Biochemist: The target is the sporulation protein YabP from Bacillota, or possibly one domain of it: MSVSGRSNLMQSNSSKHTINLIERKTLCVTAVDEVVSFDDTTVTLSVSDRFLNISGSELSVTKLSLQEGEIVITGDIDAVVYFEQAKRKSVLGRLKK

The starting minibinder has 63 residues: EEEEEEEKKARKKKLQKQLKELIKIYRELMKEAKNGGASDEIKSEIRNEFDEQSDEVLKLLKK

Backbone model:
């Protein structure tokens, strides 16, 4: 049970992760920790202890704030997939075609 | 005449590439700050600097 919240604690839930996909053209994501990578077919975000992968075509970033933890992606969005941050190294760049 | 669309796409692509580079720089900076035990205030300043610079890039996309 917590009694002091303002001097040295951030125990209350201060933000919630959400995604809001509109017409498969606009995706708004909150509680984003980092943008891992993005290009016109794939966007990968770090959200808490997970990755969020957005796949599509003609993807672009129209709004981004790390202070707010918010990103807005526009384009043709085909898939949104969460996966755990397993041991994955970027050494696999050679598998890119 | 119809090639105006291609010029807009090229400009957008360049601006998106600039944003991508900016993200890479700030990812490294935040990683170093975490390794050095940076306070929440310092991390917030890093995020604010990123937001200011990224907003300038994003304003150009509105044109």
């Amino acid at each position: 049970m917590s009694v002091s919240g303002r001097s040295n604690l951030m125990q209350s839930n201060s933000s919630k992760h959400t995604i809001n996909l509109i017409e498969r053209k606009t995706l708004c994501v909150t509680a984003v920790d980092e943008v891992v990578s993005f290009d016109d077919t794939t966007v990968t975000l770090s959200v808490s202890d997970r990755f969020l992968n957005i796949s599509g075509s003609e993807l672009s970033v129209t709004k981004l704030s790390l202070q707010e933890g918010e990103i807005v992606i526009t384009g043709d969005i085909d898939a949104v997939v969460y996966f755990e941050q397993a041991k994955r190294k970027s050494v696999l760049g050679r598998l890119k075609k | 005449e119809e090639e105006e669309e291609e010029e807009k796409k090229a400009r957008k692509k360049k601006l998106q590439k600039q944003l991508k580079e900016l993200i890479k720089i700030y990812r490294e900076l935040m990683k170093e700050a975490k390794n050095g035990g940076a306070s929440d205030e310092i991390k917030s300043e890093i995020r604010n600097e990123f937001d200011e610079q990224s907003d300038e890039v994003l304003k150009l996309l509105k044109k």

How does it sit?

Structural biologist: Two helices lie against the target's strands and loops. From helix 1, Gln16, Leu19, Lys20 and Ile23 surround the target's Phe38, and Arg27 forms a salt bridge with its Glu34. Helix 2 follows the target from Val61 to Gln67, with the binder's Asp51 hydrogen-bonding to the backbone of Leu66 and Gln67. All the structures and binding outcomes here are computed predictions, not measurements. Each mutant is compared with the parent, the best design so far.

Biochemist: Take S54L, L58I and K62Q, in helix 2. Which is predicted to bind more tightly, mutant or parent?

Structural biologist: Neither; they look equivalent. Leu54 rests on the target's Leu64 and Leu66, where serine only grazed Leu64. Ile58 also reaches Leu64, and Gln62 hydrogen-bonds to the target's Thr62 backbone. But the binder's Gln16 loses its contacts, perhaps cancelling those gains. The parent stays.

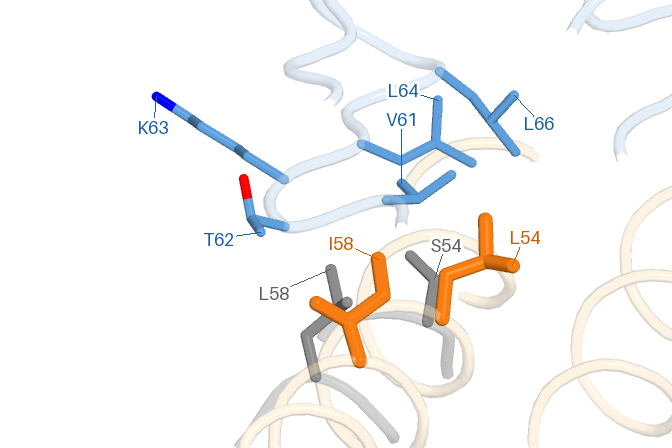
L58I and S54L beside the target's Val61 to Leu64 and Leu66, with old side chains gray, new ones orange and target residues blue. These views use one predicted model apiece and draw its polar contacts as dashes; only those that persist from model to model count as bonds in the text.

Biochemist: Are K20R and R27H, in helix 1, predicted to strengthen binding?

Structural biologist: No, it appears comparable, so neither is kept. Arg20 lies on the target's Phe38 as lysine did. His27 trades the Glu34 salt bridge for a hydrogen bond to the target's Val35 backbone, apparently an even exchange.

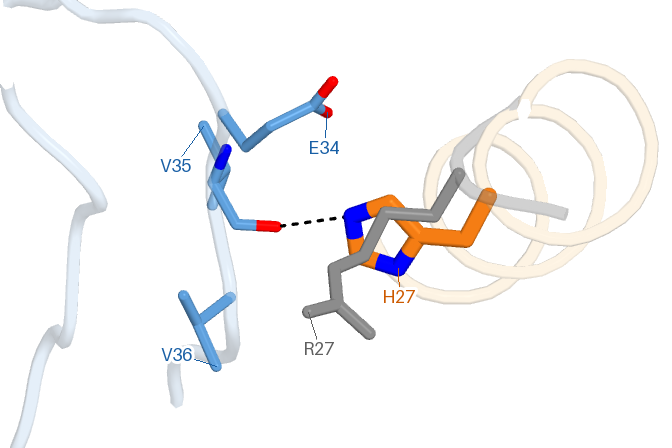
R27H with the target's Glu34, Val35 and Val36.

Biochemist: True or false: K9R in helix 1, with K62Q, is expected to cost some binding.

Structural biologist: False; predicted binding is retained, and the parent stands. Neither position contacts the target consistently, before or after.

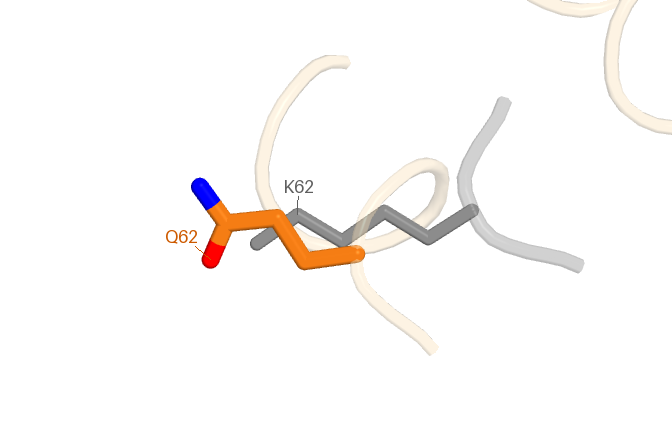
K62Q, with no target residue near enough to draw.

Biochemist: How is binding affected by Q16E and R27V in helix 1, with D51M in helix 2?

Structural biologist: Negatively, in the prediction. Glu16 loses glutamine's hold on the target's Phe38 and Val61, and Val27 cannot pair with Glu34. Met51 still touches the target's Leu66 and Gln67, but cannot replace aspartate's hydrogen bonds. The binder shifts, and the lost polar anchors are a plausible cause.

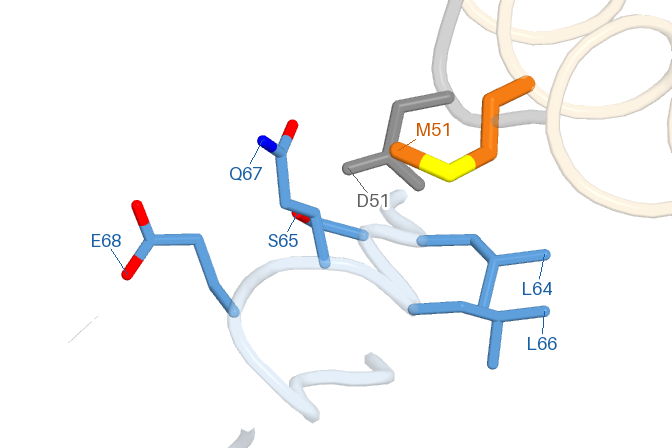
D51M against the target's Leu64 to Glu68.

Biochemist: Compare the parent with Q16R, L19F and I25E in helix 1, plus L58I. Which is predicted to bind more tightly?

Structural biologist: The mutant, and it becomes the parent. Arg16 stays on the target's Phe38, adds a salt bridge to Asp40, and hydrogen-bonds to the backbone at Leu59 instead of Val61. The larger Phe19 keeps Phe38 and Val61 and reaches Leu64, probably filling that hydrophobic patch better. Ile58 loses the target's Lys63, and Glu25 makes no lasting contact. No single mutation can claim the gain.

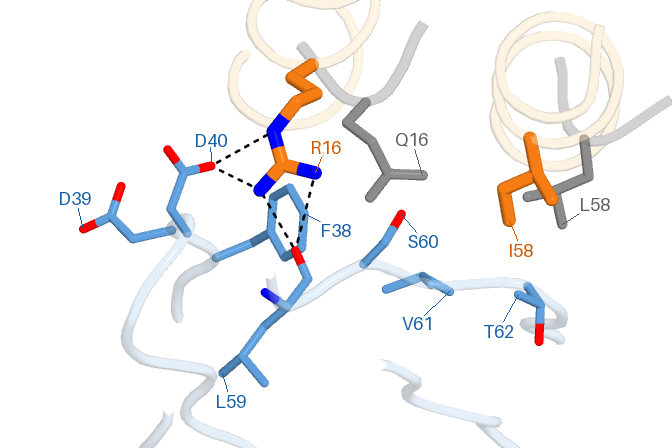
Q16R and L58I with the target's Phe38 to Asp40 and Leu59 to Thr62.

Biochemist: Is a mutant with K20M in helix 1 and F50Y in helix 2 predicted to bind more strongly?

Structural biologist: Yes, it appears to, and both carry forward. Lys20 touched the target's Phe38 and Asp39; methionine lies across Val35, Ser37 and Phe38, a largely nonpolar surface that may suit an uncharged chain. That could outweigh Arg16 losing its salt bridge and Tyr50 only brushing the target's Leu66, where phenylalanine met both Leu64 and Leu66.

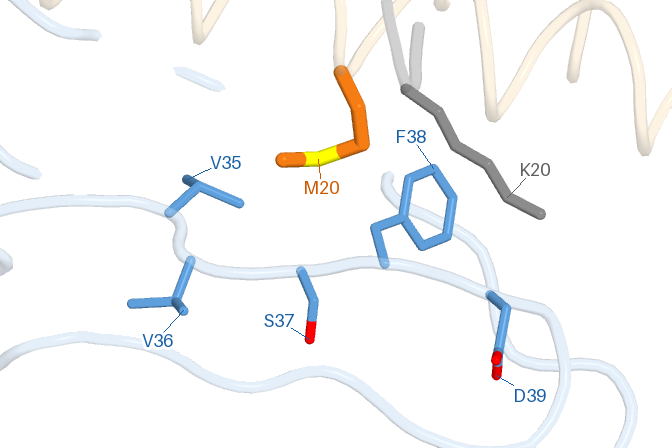
K20M over the target's Val35 to Asp39.

Biochemist: True or false: F19L with S54A is expected to weaken binding.

Structural biologist: True, predicted binding drops. Leu19 keeps the target's Phe38 but loses Val61 and Leu64, while Ala54, like serine, hardly reaches Leu64. Losing the ring is the likelier cause, so Phe19 stays.

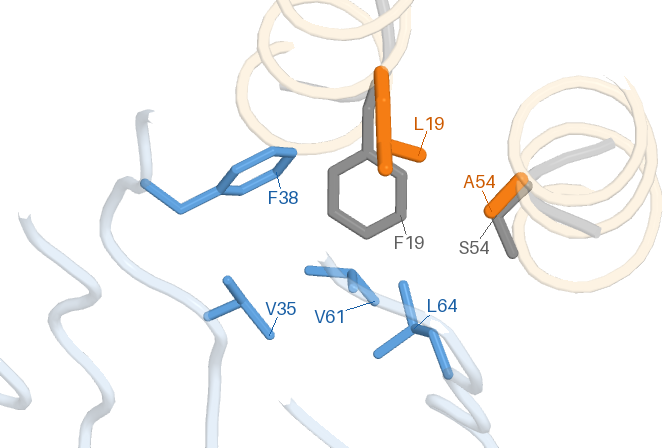
F19L and S54A with the target's Val35, Phe38, Val61 and Leu64.

Biochemist: What happens to binding with M20I in helix 1 and R47N in helix 2?

Structural biologist: It is predicted to fall sharply. The branched Ile20 misses the target's Val35, and the short Asn47 gives up arginine's packing against Leu66 and Gln67. The binder moves, and its Arg27 loses the salt bridge. Both positions may need long side chains, though their effects aren't separated.

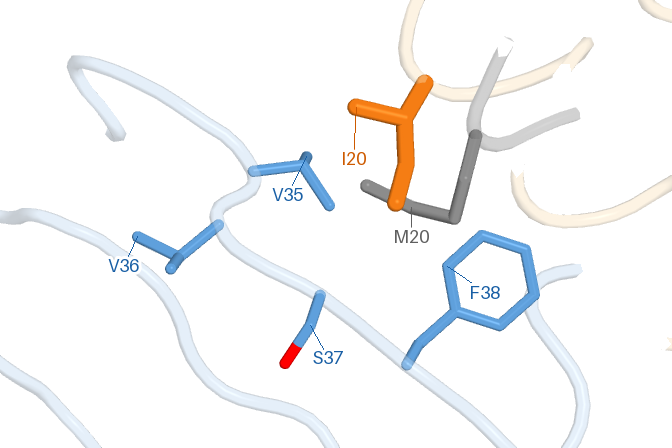
M20I beside the target's Val35 to Phe38.

Biochemist: Which is expected to bind more tightly, the parent or a mutant with F19W, D51N and K62E?

Structural biologist: The parent, by a wide predicted margin. The mutant has no reliable placement, so its contacts can't explain why. Tryptophan may crowd the space by the target's Phe38, asparagine may accept backbone hydrogen bonds less well than aspartate, or glutamate may undo lysine's contact with the target's Thr62.

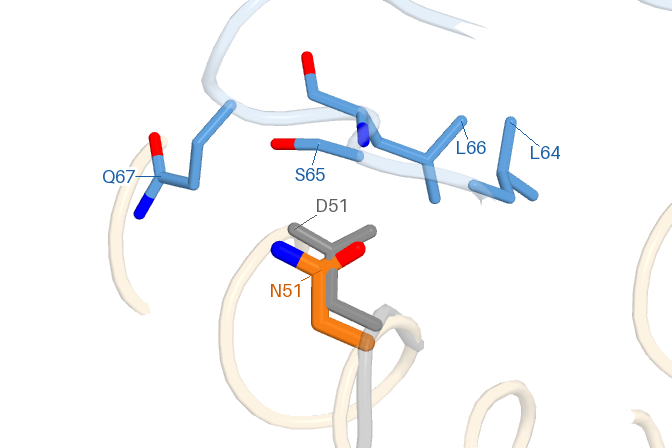
D51N, laid onto the parent's pose, near the target's Leu64 to Gln67.

Biochemist: Are K31R in helix 1 and S54L predicted to strengthen binding?

Structural biologist: Yes, and this becomes the parent. Position 31 stays clear of the target, while Leu54 fills in against its Leu64 and Leu66, which serine left largely untouched. That hydrophobic contact is the likely gain, although S54L brought no net benefit with different partners earlier.

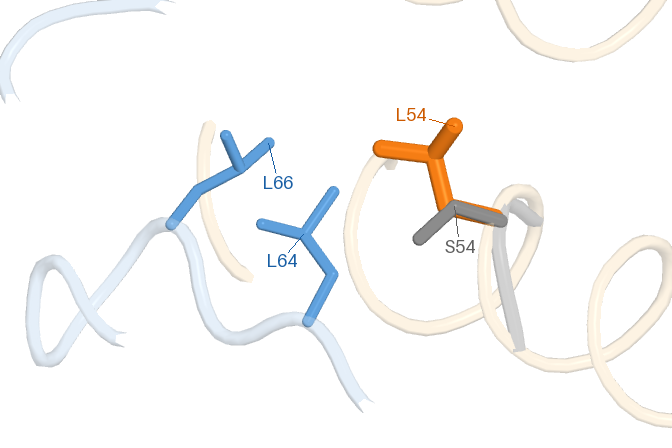
S54L against the target's Leu64 and Leu66.

Biochemist: True or false: Y26F in helix 1, with K62Q, is expected to cost some binding.

Structural biologist: False; predicted binding holds, and the parent stays. Phe26 keeps tyrosine's contact with the target's Leu66 and adds Leu9, while Gln62 loses lysine's hydrogen bond to the target's Thr62. These may offset each other, or both may be minor.

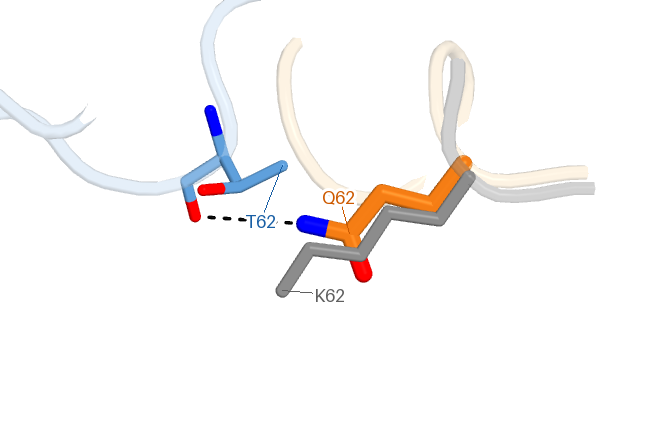
K62Q beside the target's Thr62.

Biochemist: How is binding affected by that pair plus I23L in helix 1 and E56V in helix 2?

Structural biologist: It isn't, really, in the prediction, so none is kept. Leu23 meets the target's Val35 just as isoleucine did, and position 56 has no stable contact. Phe26 again gains the target's Leu9, and Gln62 again loosens from Thr62.

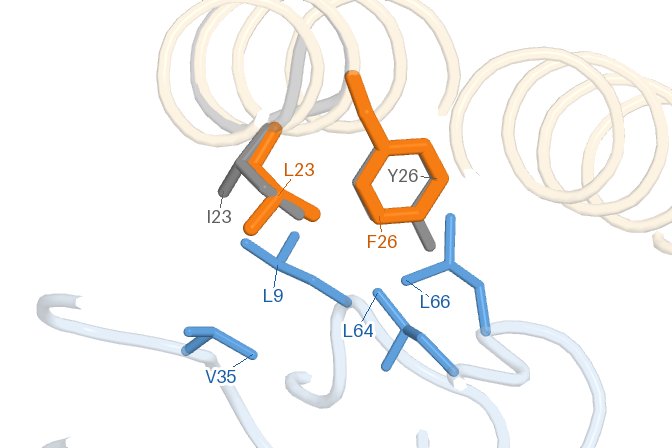
I23L and Y26F near the target's Leu9, Val35, Leu64 and Leu66, with the parent laid onto the new pose.

Biochemist: Compare F19R, I23L and Y50L with the parent. Which is predicted to bind more tightly?

Structural biologist: The parent is strongly favored, and the mutant can't be placed with confidence. I23L was tolerated in the previous mutant, and Tyr50 had little target contact, so I suspect Arg19, which would put a charge among the target's Phe38, Val61 and Leu64. Leu50 could still contribute.

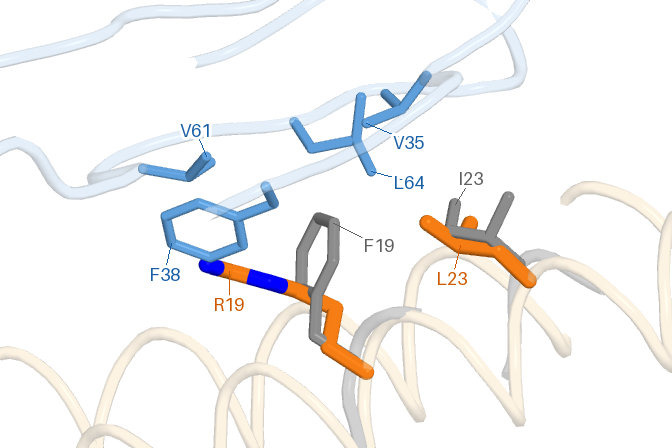
F19R and I23L, laid onto the parent's pose, with the target's Val35, Phe38, Val61 and Leu64.

Biochemist: Is F19L with L54M predicted to bind more strongly?

Structural biologist: No, it appears weaker and is dropped. Met54 preserves leucine's contacts, but Leu19 falls short of the target's Leu64. As before, the binder's Met20 loses Val35 and its Leu61 loses Phe38, suggesting that the Phe19 ring also supports neighboring side chains.

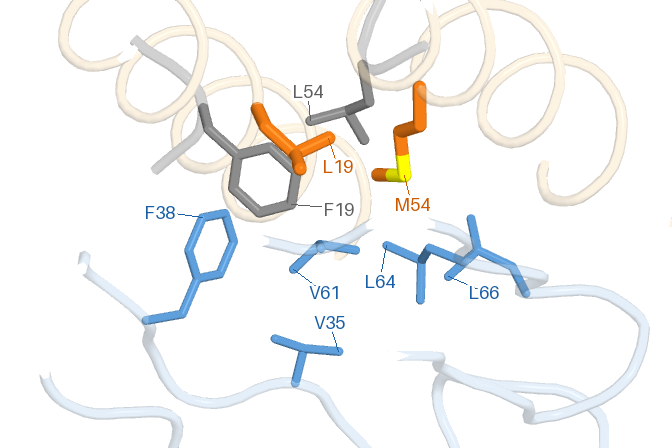
F19L and L54M with the target's Val35, Phe38, Val61, Leu64 and Leu66.

Biochemist: True or false: Y26R, R27H, L54Q and K62R together are expected to cost some binding.

Structural biologist: True, the predicted loss is large, and no dependable pose emerges. Arg26 and Gln54 would bring polar groups to the target's Leu66 in place of hydrophobic packing, a plausible cause. His27 would also forfeit the salt bridge, though that was tolerated earlier, and Arg62's part is unclear.

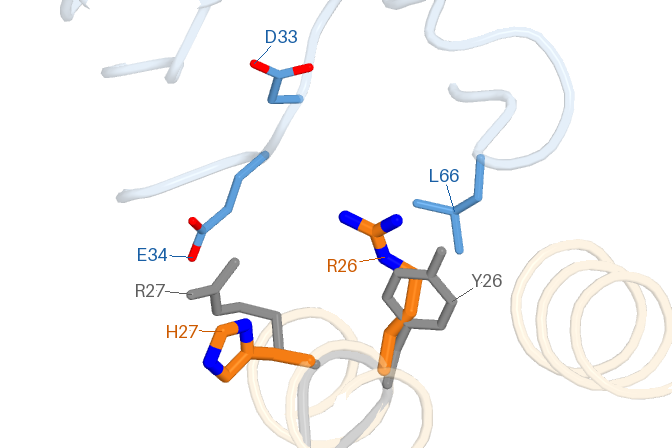
Y26R and R27H, laid onto the parent's pose, near the target's Asp33, Glu34 and Leu66.

Biochemist: How is binding affected by E5P in helix 1, N48D in helix 2 and K63Q at the binder's end?

Structural biologist: Positively, by prediction, giving a new parent. Asn48 only skimmed the target's Gln67, whereas Asp48 hydrogen-bonds to it, a carboxylate being a good acceptor. Positions 5 and 63 make no persistent contact, so Asp48 is the likeliest contributor, though it isn't isolated.

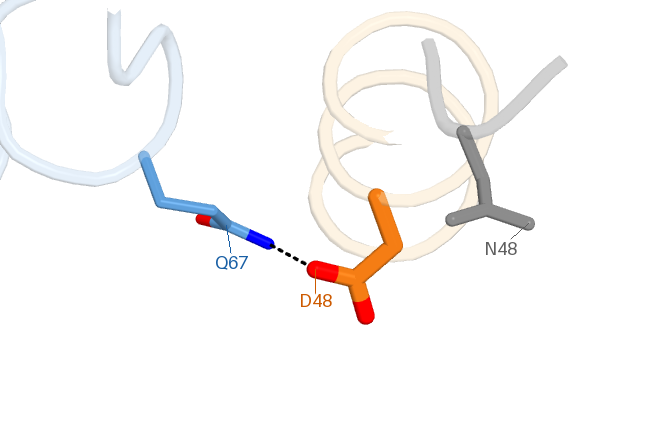
N48D next to the target's Gln67.

Biochemist: Which is expected to bind more tightly, the parent or L29A in helix 1 with K59A and K62Q in helix 2?

Structural biologist: Neither; the predictions look equivalent, so the parent remains. Positions 29 and 59 don't engage the target, and Gln62 simply moves the backbone hydrogen bond from the target's Thr62 to Val61.

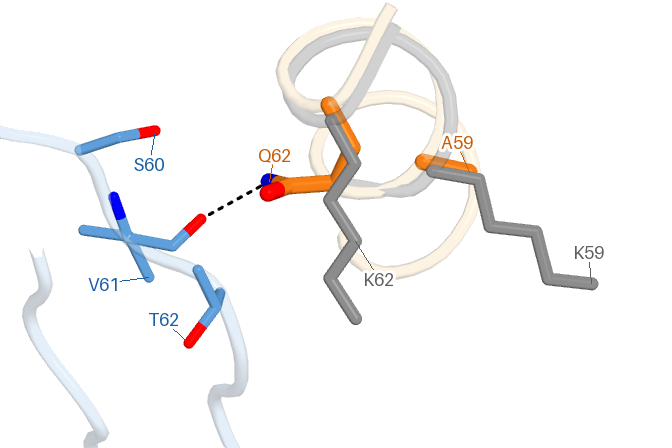
K62Q and K59A near the target's Ser60, Val61 and Thr62.

Biochemist: Is Q18E in helix 1, with Y26F and K62Q, predicted to bind more strongly?

Structural biologist: No, it appears comparable and isn't adopted. Position 18 stays off the target, and Gln62 keeps the bond to its Thr62. Phe26 and the binder's Met30 both pick up the target's Leu9, but that loop contact seems to add little.

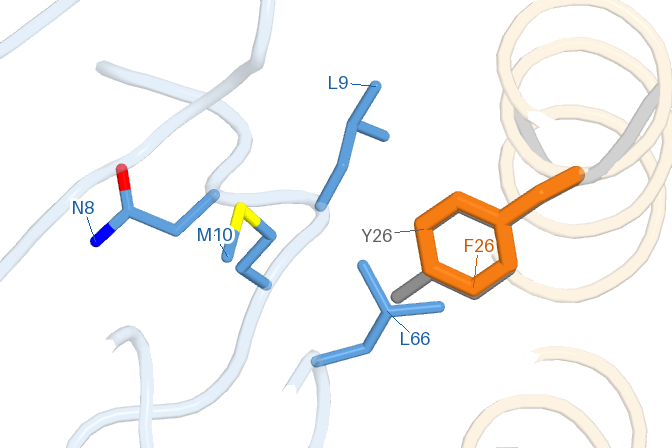
Y26F among the target's Asn8, Leu9, Met10 and Leu66.

Biochemist: Which design comes out best overall?

Structural biologist: The one that gained E5P, N48D and K63Q: EEEEPEEKKARKKKLRKQFMELIKEYRELMREAKNGGASDEIKSEIRDEYDEQLDEVIKLLKQ

It also carries Q16R, L19F, K20M, I25E, K31R, F50Y, S54L and L58I. Its modelled interface is confident, and it is predicted to bind far better than the start.

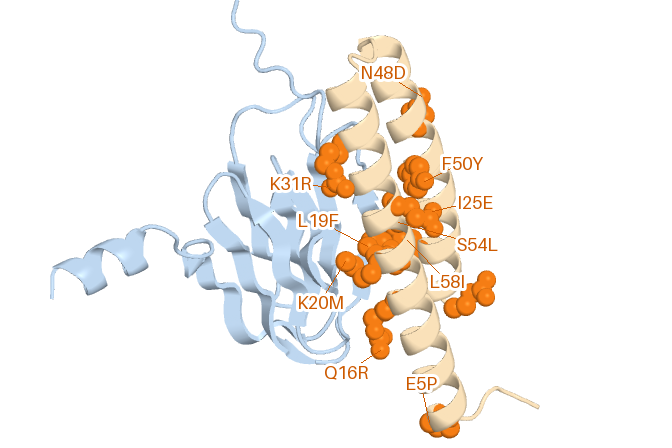
The final complex, with the target pale blue, the binder pale orange and side chains that differ from the start as orange spheres.

Biochemist: So what does this target want from a binder?

Structural biologist: The predictions favor hydrophobic cover for its Val35, Phe38, Val61, Leu64 and Leu66. On the binder, that means phenylalanine at 19, methionine at 20, leucine at 54, aliphatic side chains at 23 and 58, and an aromatic ring at 26. Around these they favor polar partners: Arg16 by the target's Asp39 and Asp40, Arg27 by Glu34, and Ser44, Arg47, Asp48 and Asp51 along the Leu66–Gln67 loop. Binder position 62 accepts lysine or glutamine.

They disfavor mutants that shrink, enlarge or charge Phe19, shorten Met20 and Arg47, replace Asp51, or put polar groups at 26 and 54. Those mutations all came in combinations, so individual blame is inferred, with the most consistent evidence pointing to keeping Phe19.